Nanobody variants against a Leptospira PIN domain protein

The binder, a nanobody, covers a mostly helical surface of a PIN domain protein from Leptospira, where hydrophobic side chains lie among polar and charged ones beside a short loop.

Target sequence: MKLLVSSDCFRDLMLGNSASRRSVSNAIESLTKKNHIFVLALPSLDTVLAKEPDPLTREIIWNQSKNLFLDFLTIRKEEISLAIRLSASKNLDWKEWLEIATASLADLDGILCTDPKWKEQNLVKILLAQEIDLDGVA

Starting nanobody: EVQLVESGGGLVQPGGSLTLSCAASGFTISTDTMAWYRQAPGKKRELVAYISFLGYTNYMKSVKGRFTISRDNAKNSVYLQMNSLRAEDTAVYYCAAYGPEFDNQYWGQGTLVTVSS

In silico complex, binder last:
Amino acid sequence: MKLLVSSDCFRDLMLGNSASRRSVSNAIESLTKKNHIFVLALPSLDTVLAKEPDPLTREIIWNQSKNLFLDFLTIRKEEISLAIRLSASKNLDWKEWLEIATASLADLDGILCTDPKWKEQNLVKILLAQEIDLDGVA
Amino acid sequence: EVQLVESGGGLVQPGGSLTLSCAASGFTISTDTMAWYRQAPGKKRELVAYISFLGYTNYMKSVKGRFTISRDNAKNSVYLQMNSLRAEDTAVYYCAAYGPEFDNQYWGQGTLVTVSS
């Protein structure tokens, strides 16, 4: 599968506490063993780098990101337009609808995330990091 | 108590090899980025290499291809394999940890490497 890592999931991986980092990294390791591939929306990388003031830590985050992700997706007019239409459903917030629109328009197989609220839609398959173990798929 | 303890330094001839070890205690390194720094007499401390908690490495230009950083999370240890040593590699080498439970860099006491004929 080709999976978008959600902004919150990426933040937990790079800036989270030991438990959050371990949970997400275990899920990524399990999915990688099954030849799944990851992409990130470029604004997610920017948000994390903006919160980190230390230049060495920024370099480490970038080095990990450029090796982990196949590609960094941009937000275009099409993503905005689709997200506006989806957001009429109001069961999710703007940020989730924008990432759902991005994943849908990029024809991705799903989104890896940590919050169960992402399952409140059926446009894009949702994988919860905490449900993925080393021996299987969620 | 958090500790980083370096070992494996010593005197070696140019072209020789050494393996430095860093044993961590009081915390587990599995979610930390681990690094080696060095400081030569009269010089600024410089980053030699790091290995992220995801396993990705980076090296300073002058050591790339000669040095290899590695980690063994089960032994709670980090290593620096140094090959093709040069006089310019003479320095005190320090292990450092960058982890989520430590906002600041934590350092060991250092181990001396001397490359001389």

All structures here are computed, and each outcome comes from comparing predicted interfaces, not from measurement. Numbering is sequential along each chain, with no antibody scheme. Each mutant is made from the baseline, the best design so far, and compared with it.

Can S30P with Y56E be regarded as beneficial for engaging the target? No, the pair is predicted to be highly detrimental. In the baseline, S30 in CDR1 grazes target R22, while Y56 in CDR2 rests against target Q64 and N67. Glutamate may lose that aromatic packing, and proline may distort CDR1, but the mutant has no reliable placement from which to read new contacts.

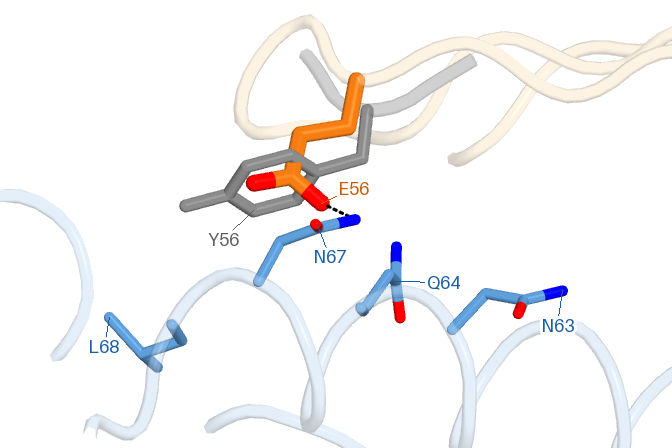
Y56E beside target Q64 and N67, with the old side chain gray, the new one orange and target residues blue. These views use one predicted model apiece and draw its polar contacts as dashes; some don't hold up in repeat predictions, and the text doesn't count them.

Would the mutant with S52Y and P100E be a stronger or a weaker candidate? Much weaker, the prediction suggests. S52 in CDR2 hydrogen-bonds to target Q64, and P100 in CDR3 nestles against target N17, S18 and R21. No convincing complex emerges, perhaps because tyrosine needs more room than serine, or because flexible glutamate cannot mimic the compact proline ring.

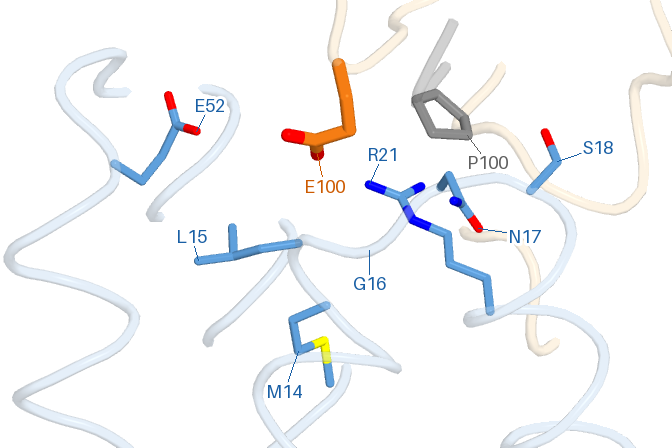
P100E, laid onto the baseline pose, near target N17, S18 and R21.

How does S52R with Y56F compare with the baseline in affinity? It is predicted to fall far short, with no dependable binding position. Phenylalanine keeps the ring that meets target Q64 and N67, whereas arginine puts a long, charged chain where serine bonds to Q64. Chemically, arginine is the likelier cause.

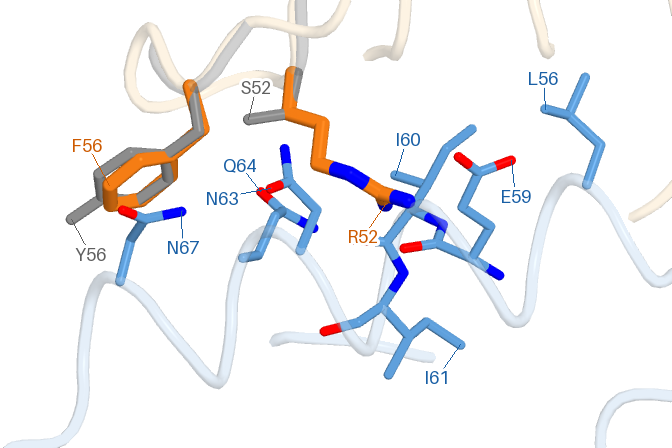
S52R and Y56F, laid onto the baseline pose, near target I60, Q64 and N67.

Is it true that T57K with P100F would impair recognition? True, modelled recognition suffers severely. T57 in CDR2 bonds to target N63 through its backbone, which lysine could in principle also do. Phenylalanine may crowd target N17, S18 and R21, where the proline sits, though the mutant's uncertain placement leaves the cause open.

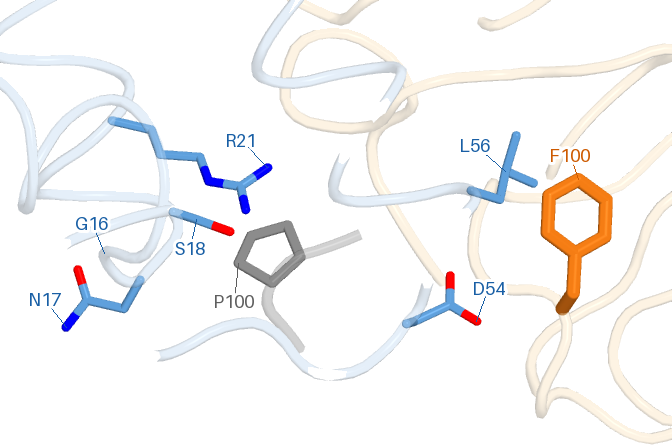
P100F, laid onto the baseline pose, near target N17, S18 and R21.

What is the call on S30G with Y50W: keep, cut or indifferent? Cut, since predicted binding worsens sharply. Y50 in CDR2 lies across target L56, E59 and I60, and the larger tryptophan may not fit there. Glycine gives up only a faint touch on target R22, but could loosen CDR1. The mutant finds no clear seat.

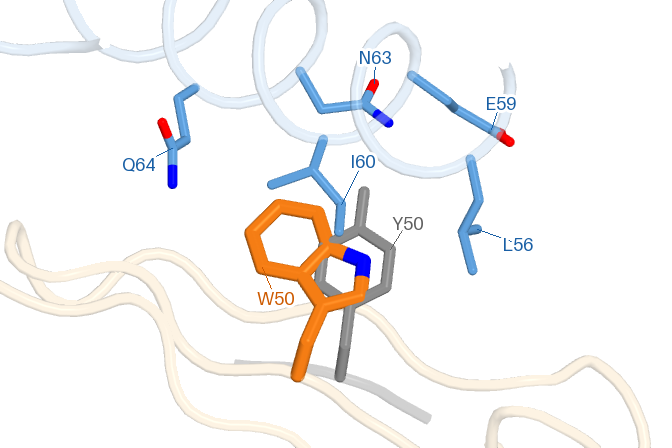
Y50W among target L56, E59 and I60.

Is the mutant with Y56F and T57S likely to gain or lose affinity? It is predicted to gain, and both changes enter the baseline. Binder F56 lies against target Q64 and N67 as tyrosine does, so the hydroxyl appears dispensable. Binder S57 only brushes target N63, without threonine's backbone hydrogen bond. These contacts do not explain the gain, and neither change can be credited alone. They do suggest that F56 fits, adding to the suspicion of S52R.

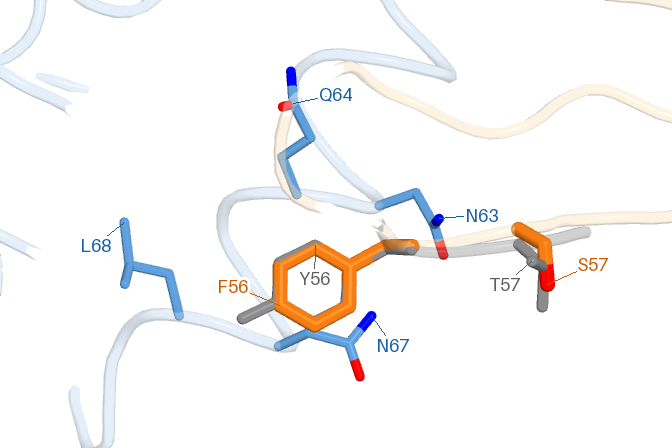
Y56F and T57S beside target N63, Q64, N67 and L68.

Can T31Q with E101H be considered helpful for engagement? No, the computed effect is very harmful. T31 in CDR1 fits against target S18, R21 and R22, hydrogen-bonding to S18 and making a backbone hydrogen bond with R21. E101 in CDR3 also bonds to target S18. Both replacements are polar, but their different shapes may spoil this geometry, and no trustworthy arrangement results.

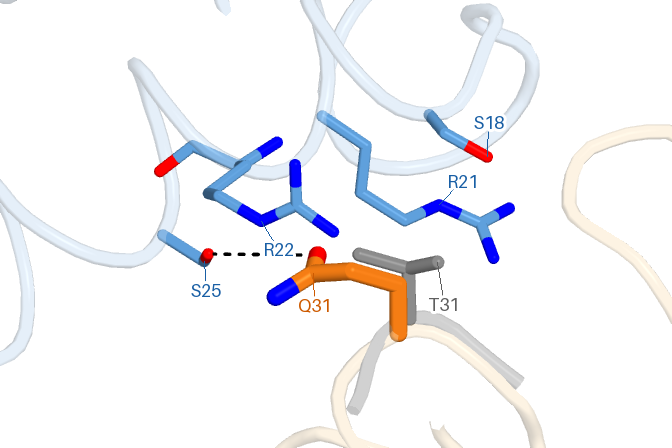
T31Q beside target S18, R21 and R22.

Would T31L with L54Q make a stronger or a weaker candidate? Far weaker, by prediction, with no settled interface. Leucine removes the binder's threonine hydroxyl near target S18. Glutamine makes the opposite trade in CDR2, putting a polar amide where L54 presses against target L13 and Q64. Either mismatch could account for the loss.

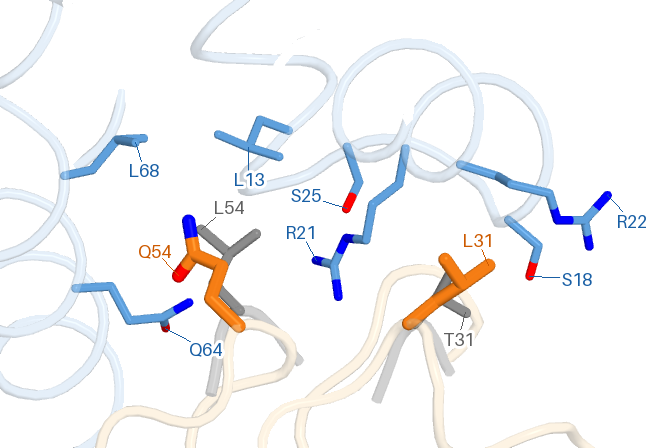
T31L and L54Q with target L13, S18, R21 and Q64.

Where does the affinity of Y50W with S52R stand against the baseline? It is expected to be far lower. Binder Y50 now hydrogen-bonds to target E59 and lies against I60, while binder S52 bonds to target Q64. The mutant replaces both hydroxyl-bearing residues with larger ones and cannot be placed reliably, which suggests crowding or lost hydrogen bonds.

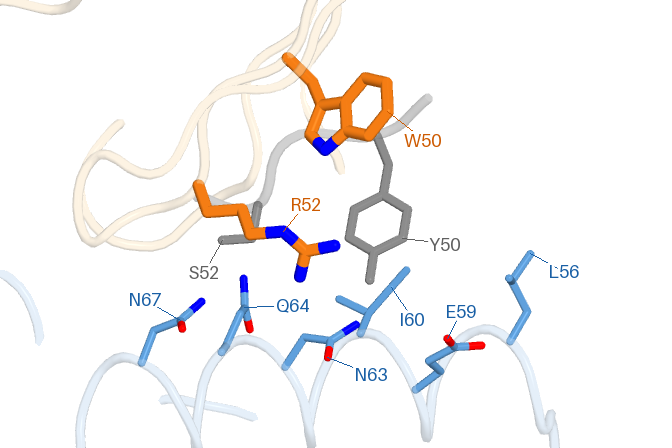
S52R and Y50W near target E59, I60 and Q64.

F53Y with S57F would impair recognition: true? True, predicted recognition drops steeply, and the bound orientation is unresolved. F53 in CDR2 sits among target L13, R21 and Q64, where an added hydroxyl may lack room or a partner. Alternatively, a ring may be too bulky where binder S57 just reaches target N63.

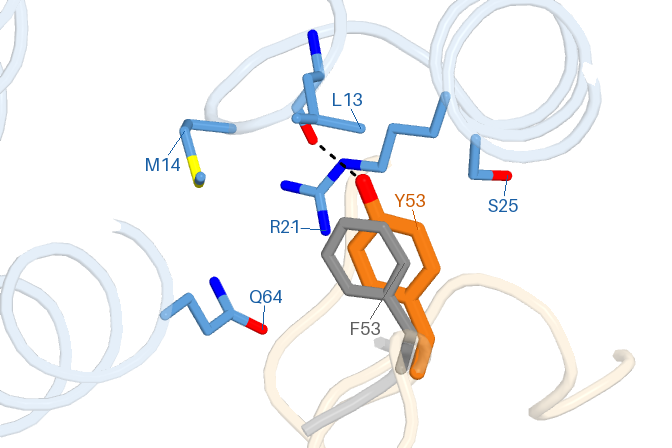
F53Y among target L13, R21 and Q64.

Should T33W with E101Y be kept, cut or treated with indifference? Cut, because modelled binding is much worse. T33 in CDR1 leans on target I60, and binder E101 bonds to target S18. Large aromatic groups may overfill the first site or disrupt the bond at the second, but no firm fit shows which.

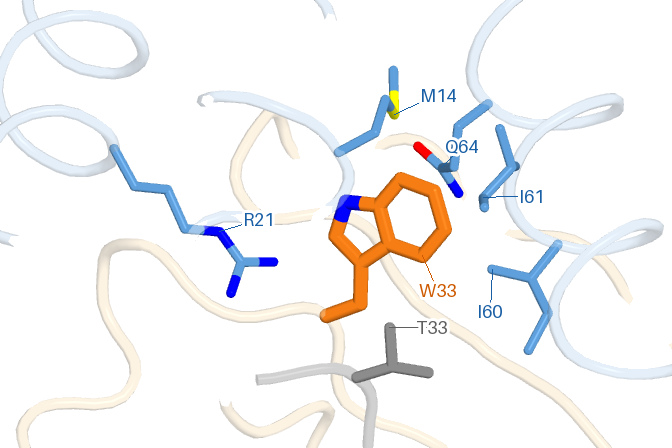
T33W near target I60, I61 and Q64.

Is T31D with E101T likely to raise or lower affinity? A large loss is predicted. Aspartate might seem suited to target R21 and R22, yet it lacks the methyl group that may help binder T31 fit there. Threonine at binder position 101 may also be too short to reach target S18. The new contacts remain undetermined.

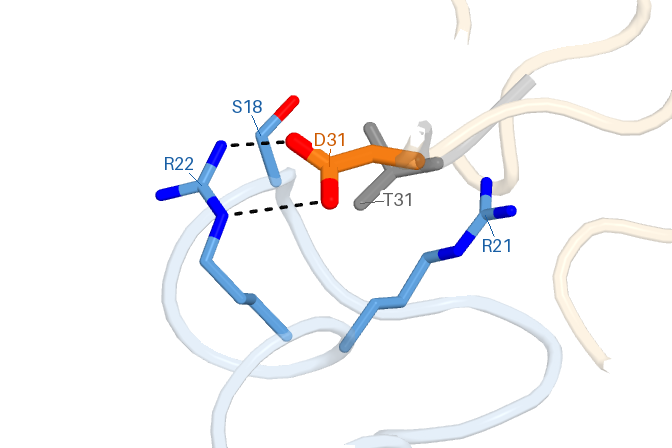
T31D beside target S18, R21 and R22.

Can S30R with Y98I be regarded as beneficial for engagement? Yes, the predicted benefit is large, and both changes join the baseline. Where serine only skims target R22, binder R30 hydrogen-bonds to target S25 and N26 and forms a salt bridge with E29. In CDR3, Y98 has no consistent contact in the preceding baseline, and I98 lightly meets target L56 and I60. Binder L54 also regains a backbone hydrogen bond to target Q64, present in the starting design. Arginine's reach and charge offer a plausible explanation, although neither change is tested alone.

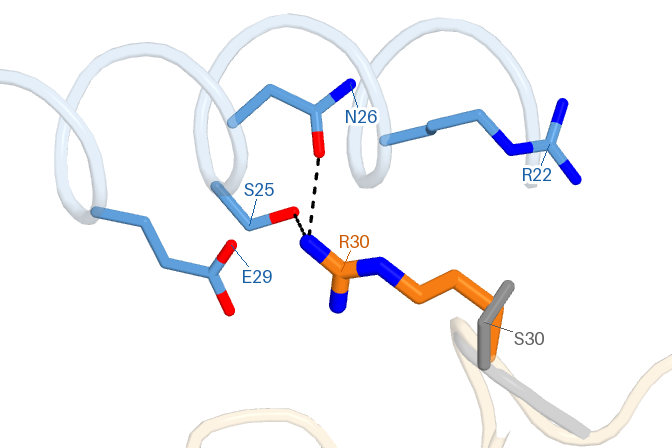
S30R with target R22, S25, N26 and E29.

Would T33V with Y50M be a stronger or a weaker candidate? Much weaker, as computed, with no assured position on the target. Valine matches threonine's size beside target I60 but lacks its hydroxyl. Methionine removes both the ring lying over target L56, E59 and I60 and the hydroxyl available to E59. Hydrophobic character alone may be insufficient here.

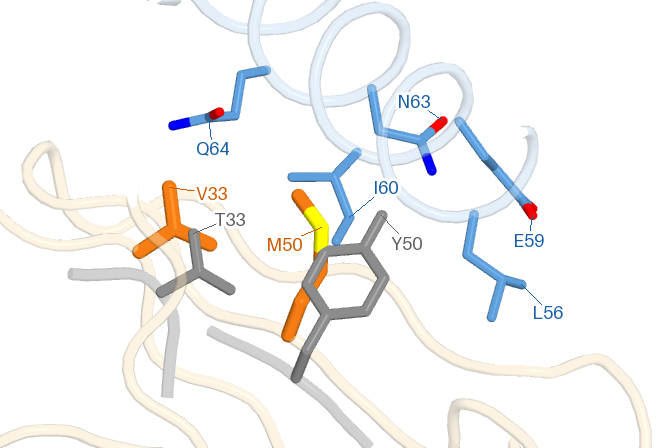
Y50M and T33V near target L56, E59 and I60.

How does S52L with I98F measure up to the baseline? Its predicted affinity trails far behind, and no credible binding mode appears. Leucine cannot supply serine's side-chain hydrogen bond to target Q64. Phenylalanine adds bulk near target L56 and I60, but earlier baselines accommodate tyrosine there, so S52L seems the likelier problem.

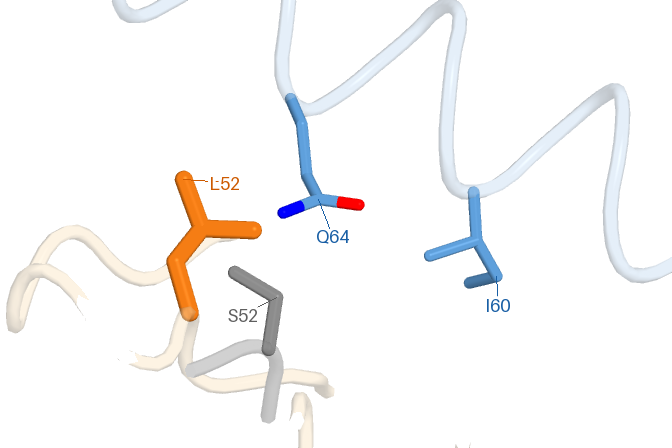
S52L beside target I60 and Q64.

Is it true that S52D with F53R would harm recognition? True, the expected harm is severe. Aspartate puts a charge where serine bonds to target Q64, and arginine replaces the ring against target L13 while bringing positive charge near target R21. Burying these charges may be costly, though the complex is too uncertain to confirm it.

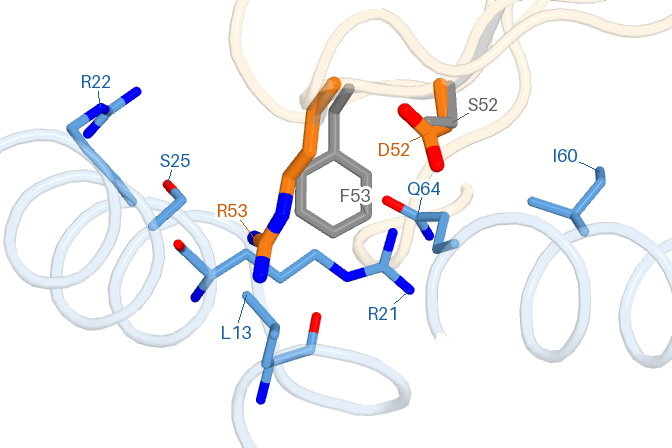
F53R and S52D, laid onto the baseline pose, near target L13, R21 and Q64.

The best design overall carries S30R, Y56F, T57S and Y98I. Its interface is modelled with confidence, and its predicted binding is far better than that of the start.

Final nanobody: EVQLVESGGGLVQPGGSLTLSCAASGFTIRTDTMAWYRQAPGKKRELVAYISFLGFSNYMKSVKGRFTISRDNAKNSVYLQMNSLRAEDTAVYYCAAIGPEFDNQYWGQGTLVTVSS

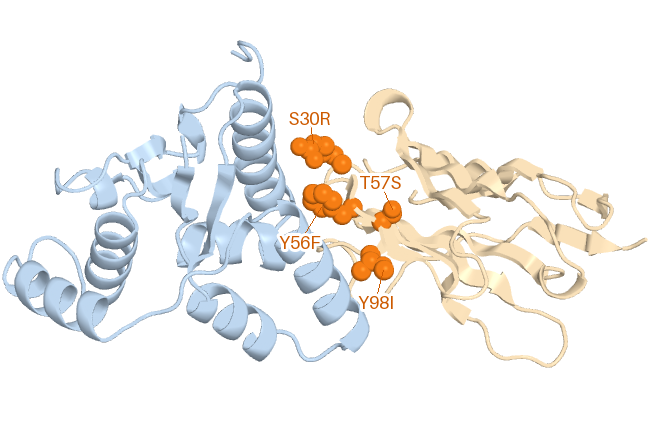
The whole final complex, with the target pale blue, the binder pale orange and side chains that differ from the start as orange spheres.

The predictions favor a binder whose CDR2 fits closely around target Q64. That means a small hydrogen-bonding serine at position 52, nonpolar F53 and L54 against target L13, and a ring at 56 over target Q64, N67 and L68, accompanied by serine at 57. Binder Y50 offers a ring to target L56 and I60 and, with binder N58, hydrogen-bonds to target E59.

Elsewhere, they favor a long, positive side chain at binder position 30 reaching target S25, N26 and E29, together with isoleucine at binder position 98. Compact residues complete the fit, with binder T31 and P100 against target S18 and R21, and binder T33 against target I60.

They disfavor mutants that add bulk or charge at binder positions 31, 52 or 100, replace T33 or Y50, or make 53 or 54 more polar. Mutants replacing binder E101 also fare poorly, although it is not among the final contacts. Because every change comes paired with another, these cautions apply most firmly to the combinations tried.